Biochemist: The target is ribonuclease VapC from Phyllobacteriaceae: MVIDASVAVPWLIETPFSASARRVRPALLLAPSLLLVETTNVLLRYVKIAGALPEPIASRLATLERVIGTFVDDRELLRSATDIAMDNNHKIYDCLYLALSLERGEPLATADRRLAALAEKLGVSVELVVAE

The starting binder is: DDDDDDDDDDEKLKKLLKEILKIADEMIKAGASKKEIYETAIEIYDKNGYNNRRTFILFMVLAHKVIKALLNQ

Predicted starting complex, target first:
Amino acid sequence: MVIDASVAVPWLIETPFSASARRVRPALLLAPSLLLVETTNVLLRYVKIAGALPEPIASRLATLERVIGTFVDDRELLRSATDIAMDNNHKIYDCLYLALSLERGEPLATADRRLAALAEKLGVSVELVVAE
Amino acid sequence: DDDDDDDDDDEKLKKLLKEILKIADEMIKAGASKKEIYETAIEIYDKNGYNNRRTFILFMVLAHKVIKALLNQ
Repeated sequence: MVIDASVAVPWLIETPFSASARRVRPALLLAPSLLLVETTNVLLRYVKIAGALPEPIASRLATLERVIGTFVDDRELLRSATDIAMDNNHKIYDCLYLALSLERGEPLATADRRLAALAEKLGVSVELVVAE
Repeated sequence: DDDDDDDDDDEKLKKLLKEILKIADEMIKAGASKKEIYETAIEIYDKNGYNNRRTFILFMVLAHKVIKALLNQ
């Protein structure tokens, strides 16, 4: 199961998606190393707006690194991700996750409906994480 | 892919959250469910045309925080 930040962030901070996202965790998990950068971006922006987090960002990222069994170097995915981005006029960040799913034959878990639609178009099985 | 674009999105997002807080308060007084309130918040977010998965995730974290605080008062 490949996951993106729309699944990982609900594990780290409570959202309406968190119950659905927690059901993904029992799977064997993998992600591009980009996941850590995108999650950090969200957490830093959250602190700017909300003022603080009860638990430090570093502790939350350490938890995420323990839960994800395999991180794949983005450099190994870039050629395939670039082809997907060009062919579908889609952002490169999202295409790294799709490239990993295609390379490993793994389904994608995401709360992003646009990424889910592109994944299905490419023949990637999707576990859609929803608000509950 | 410039983080400076994030700052502009975040200022717009703060304004959107204030609007959502007012609507959520009205919906709570009208007896709306928690699910209905979050679904309405997502609809309002989607109408603003953000095309950035990270900004959507940030929105949902912030919306949850403010709506939860309102429900617990």

Structural biologist: Every structure and binding outcome here is computed, not measured.

Biochemist: Should I expect D3L, R53Y and M60I to boost binding? Binder R53 forms salt bridges with target D4, E38 and D94, M60 rests on target P16 and F17, and D3 has no steady partner.

Structural biologist: No, expect a decline. Y53 lies against target S6 and D112, I60 against T15 and F17, and L3 stays free. Losing a positive charge in that acidic pocket is the likeliest cost.

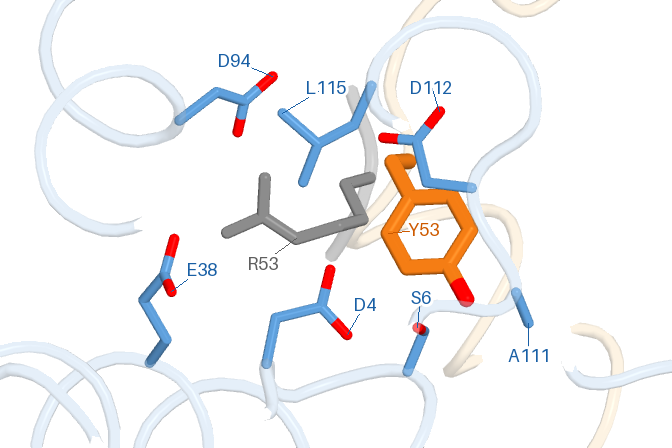
R53Y near target D4, E38 and D94, with the old side chain gray, the new one orange and target residues blue. These views use one predicted model apiece and draw its polar contacts as dashes; some don't hold up in repeat predictions, and the text doesn't count them.

Biochemist: How does L58Q with H64R rank against the parent sequence? L58 packs against target V42, R45 and Y46, and H64 against E14, T15 and P16.

Structural biologist: Far below it in predicted binding, with no reliable pose. Glutamine may suit the greasy patch under L58 poorly, but I cannot separate the edits.

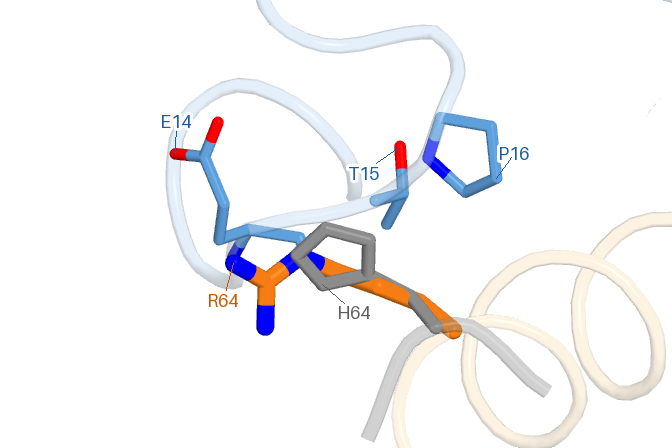
H64R with target E14, T15 and P16.

Biochemist: Is H64Y alone, over that same E14 to P16 target loop, a stronger or weaker binder?

Structural biologist: Stronger, by prediction, so it becomes the parent sequence. Y64 keeps the same partners, while binder M60 shifts from target P16 to T15. The larger ring probably covers the loop better.

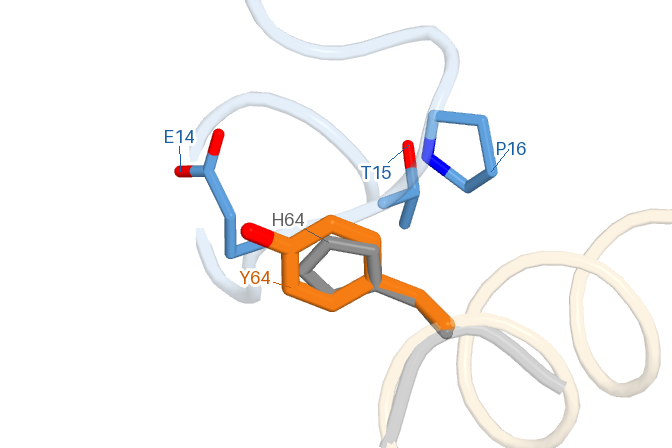
H64Y with target E14, T15 and P16.

Biochemist: Do D7P, I57T and Y64R reduce binding? D7 pairs with target K48, I57 nestles among A5, S6, V9 and V42, and Y64 covers the loop.

Structural biologist: Yes, they are predicted to reduce it. P7 loses the salt bridge, T57 loses target A5, and R64 still reaches the loop. Proline may disturb the first helix, and threonine offers less nonpolar surface.

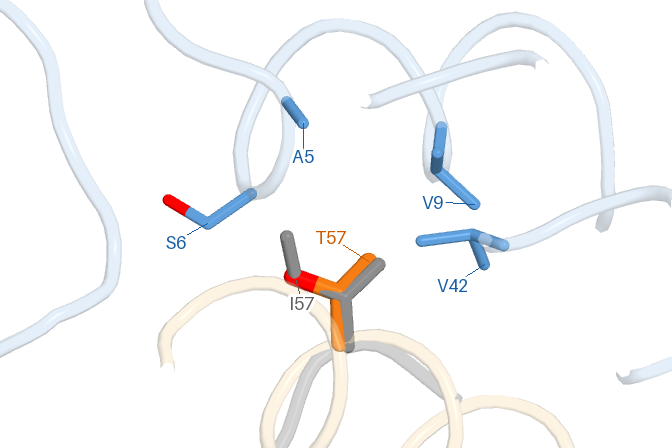
I57T with target A5, S6, V9 and V42.

Biochemist: Should I expect a boost from N51E, L58S and K65I? N51 hydrogen-bonds to target K91 and R114, L58 sits on R45 and Y46, and K65 on Y46 and A50.

Structural biologist: No, expect a steep decline, and no trustworthy pose emerges. A polar replacement for L58 again accompanies a collapse, which suggests the leucine matters, though it never changes alone.

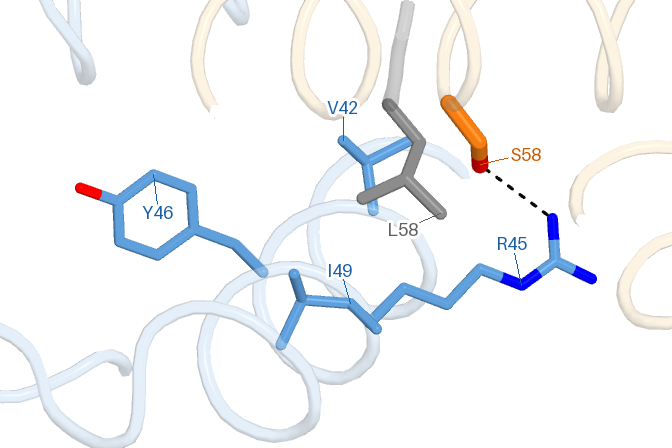
L58S with target V42, R45, Y46 and I49.

Biochemist: Where does the I42V, V61L, Y64L variant rank? I42 touches target F17, V61 touches I13, T15 and Y46, and Y64 spans E14 to P16.

Structural biologist: Below the parent sequence, as modelled. L61 adds target V9, but V42 on the binder loses F17, and L64 loses E14. The two smaller side chains may give up more than L61 gains.

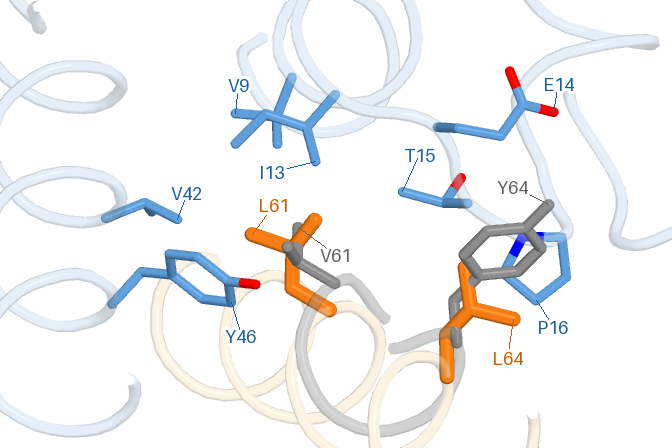
V61L and Y64L with target V9, I13, E14, T15, P16 and Y46.

Biochemist: T55 hydrogen-bonds to target R45. Is T55S stronger or weaker?

Structural biologist: Weaker, in the prediction. Serine keeps the bond, so that contact doesn't explain it. Binder K65 slips off target Y46, perhaps reflecting a small shift of the helix.

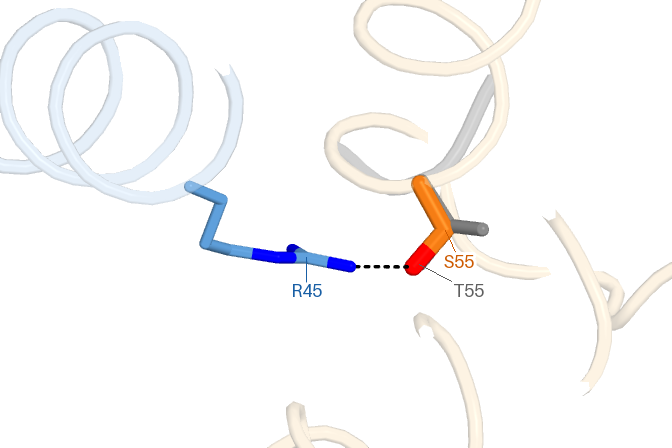
T55S with target R45.

Biochemist: Do D9K, N51T and V61I reduce binding? D9 grazes target R45, N51 bonds to K91 and R114, and V61 meets I13, T15 and Y46.

Structural biologist: No, predicted binding increases, and all three carry forward. I61 trades target T15 for V9, and T51 adds a hydrogen bond to K91 while resting on R114. Binder R53 also gains a salt bridge to target D112. These gains plausibly outweigh placing K9 near the like-charged target R45, but no single edit earns the credit.

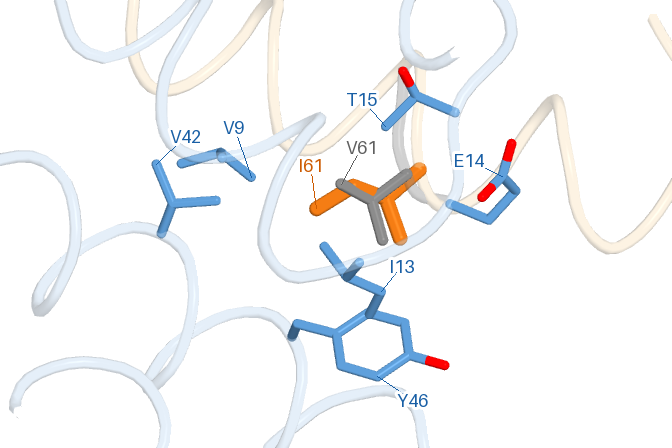
V61I with target V9, I13, T15 and Y46.

Biochemist: Should I expect L62Y with Y64H to boost binding? L62 lies on target Y46 and I49, and Y64 on E14 to P16.

Structural biologist: No, a decline is likely. Y62 hydrogen-bonds to the target backbone at Y46 and A50, but binder K65 loses its bond to Y46. H64 keeps the loop contacts, yet undoes an earlier gain, which may account for the drop.

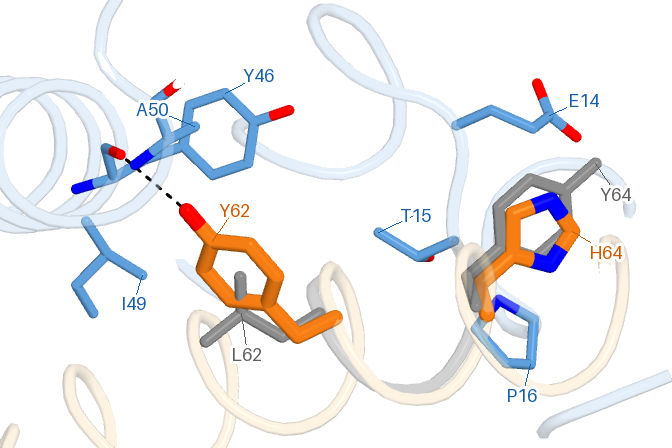
L62Y and Y64H with target E14, T15, P16, Y46, I49 and A50.

Biochemist: How does D10A with Y38Q rank? D10 pairs with target R45 and touches I49, while Y38 leans on P16.

Structural biologist: The prediction puts it below the parent sequence. Q38 keeps target P16 and bonds to the E132 backbone, while A10 keeps only I49. The missing salt bridge may loosen the first helix, since binder D6 also loses its bond to target N41.

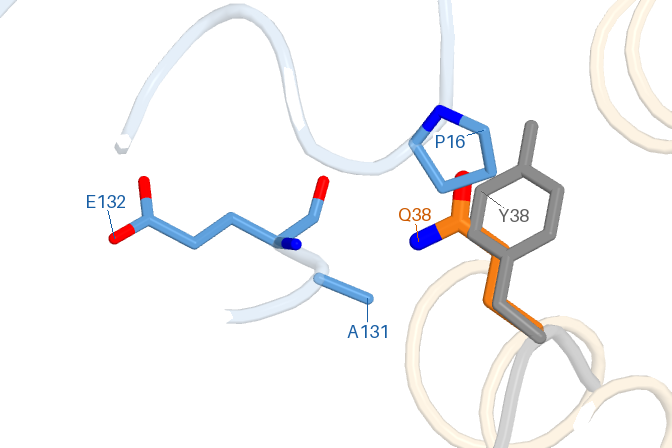
Y38Q with target P16, A131 and E132.

Biochemist: Is K35I with T51W stronger or weaker? K35 brushes target A131, and T51 engages K91 and R114.

Structural biologist: Neither, it is predicted about on par, so the parent sequence stays. I35 packs against target E132, while W51 only skims K91 and R114. Either the lost hydrogen bonds matter little or the new packing offsets them.

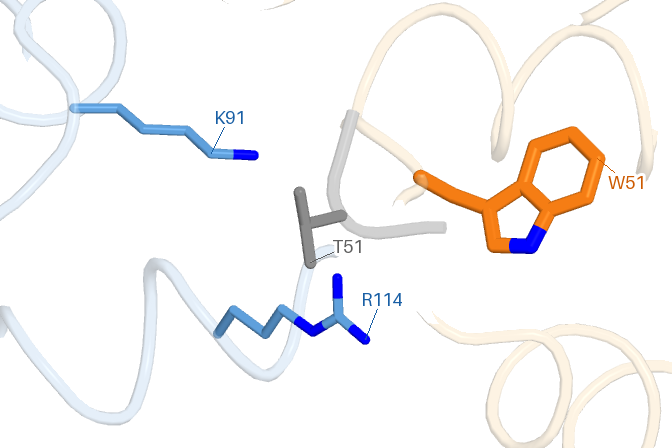
T51W with target K91 and R114.

Biochemist: Does R54P with T55S reduce binding? R54 touches target N41 and V42 and pairs with E38, but lies close to positive R45, which T55 hydrogen-bonds to.

Structural biologist: No, it increases computed binding, giving a new parent sequence. P54 packs against target E38 and N41, and S55 keeps its bond. Since T55S alone fared worse on an earlier parent, proline is the likelier contributor. It removes a repulsion and may suit the start of this helix.

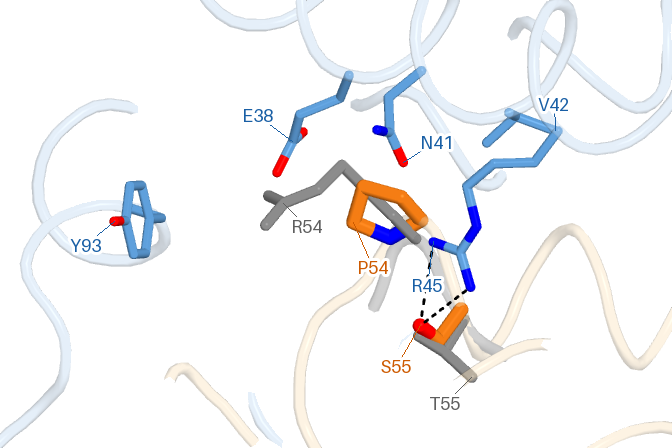
R54P and T55S with target E38, N41, V42 and R45.

Biochemist: Should I expect a boost from D46E and Y50M? D46 has a backbone hydrogen bond with target R114, and Y50 has no lasting contact.

Structural biologist: No, expect little change, and neither is kept. E46 loses that bond and just grazes target R113, while M50 stays unengaged. The bond seems dispensable here.

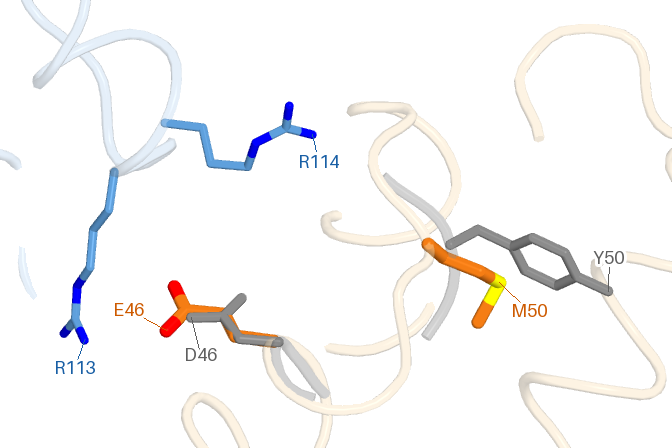
D46E and Y50M with target R113 and R114.

Biochemist: How does D46E rank when paired with Y45F? D46 again starts bonded to target R114, and Y45 has no stable target partner.

Structural biologist: Far below the parent sequence in the modelling, although E46 forms a salt bridge with target R113. F45 makes no steady contact, so the interface doesn't explain this. The tyrosine hydroxyl might support the binder's own fold.

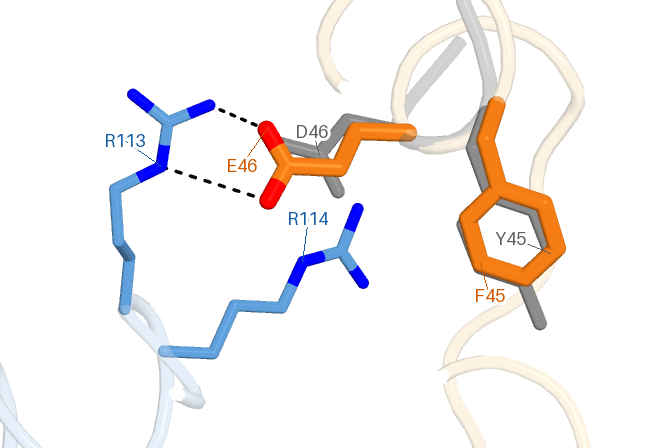
D46E and Y45F with target R113 and R114.

Biochemist: Is D46E with P54A and I57T stronger or weaker? Besides the D46 bond, P54 sits on target E38 and N41, and I57 on A5, S6, V9 and V42.

Structural biologist: Much weaker, by prediction. A54 and E46 make only glancing contacts, and T57 loses target A5 and S6. As D46E was tolerated alongside Y50M, thinner packing at binder positions 54 and 57 is the likelier cause.

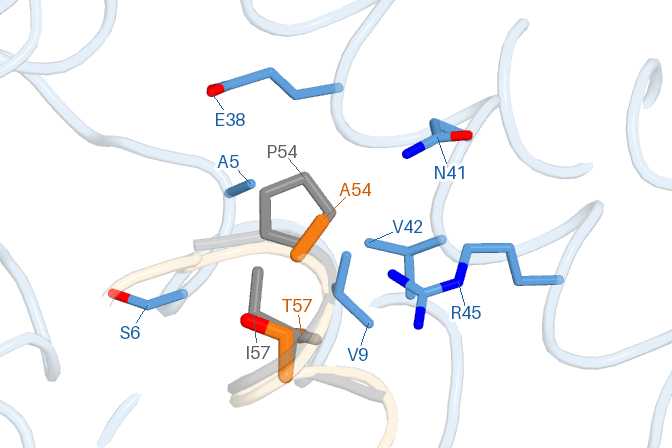
I57T and P54A with target A5, S6, V9, E38, N41 and V42.

Biochemist: Do D1R, D6S and D46E reduce binding? D1 pairs with target K91, D6 bonds to N41 and touches R45, and D46 bonds with R114.

Structural biologist: Yes, a reduction is predicted. R1 and S6 of the binder hold no steady contacts, and E46 hardly reaches target R113. Stripping acids from beside the target's basic residues probably costs attraction.

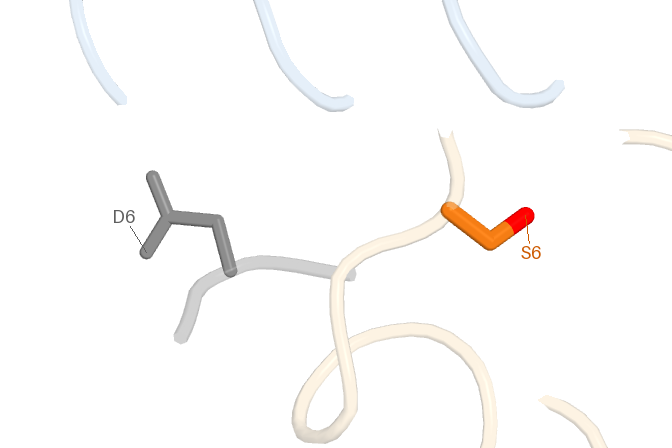
D6S, with the old binder laid onto the new pose and no target residue close enough to draw.

Biochemist: Which design is best overall?

Structural biologist: The one carrying D9K, N51T, R54P, T55S, V61I and H64Y, with a confidently modelled interface and predicted binding far above the start: DDDDDDDDKDEKLKKLLKEILKIADEMIKAGASKKEIYETAIEIYDKNGYTNRPSFILFMILAYKVIKALLNQ

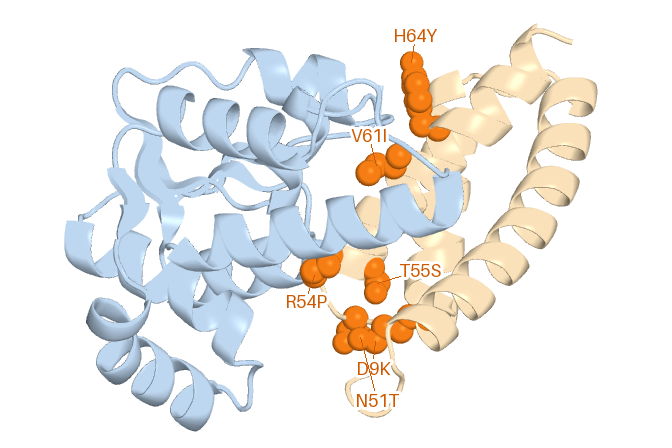
The final complex, with the target pale blue, the binder pale orange and side chains that differ from the start as orange spheres.

Biochemist: What does this target want from a binder?

Structural biologist: The predictions favor an interface centered on the binder's third helix. Arginine at 53 serves the target's acidic D4, E38, D94 and D112, followed by proline at 54 and a hydroxyl at 55 for target R45. Aliphatic side chains at 57, 58, 61 and 62 cover target V9, I13, V42, Y46 and I49, and tyrosine at 64 covers E14 to P16. Aspartates at 1, 6, 7 and 10 complement target K91, R45 and K48.

They disfavor polar residues at 57 or 58, replacing R53 or Y64, removing those aspartates, and possibly losing the Y45 hydroxyl. Most of these changes come in combinations, so their individual effects remain inferences.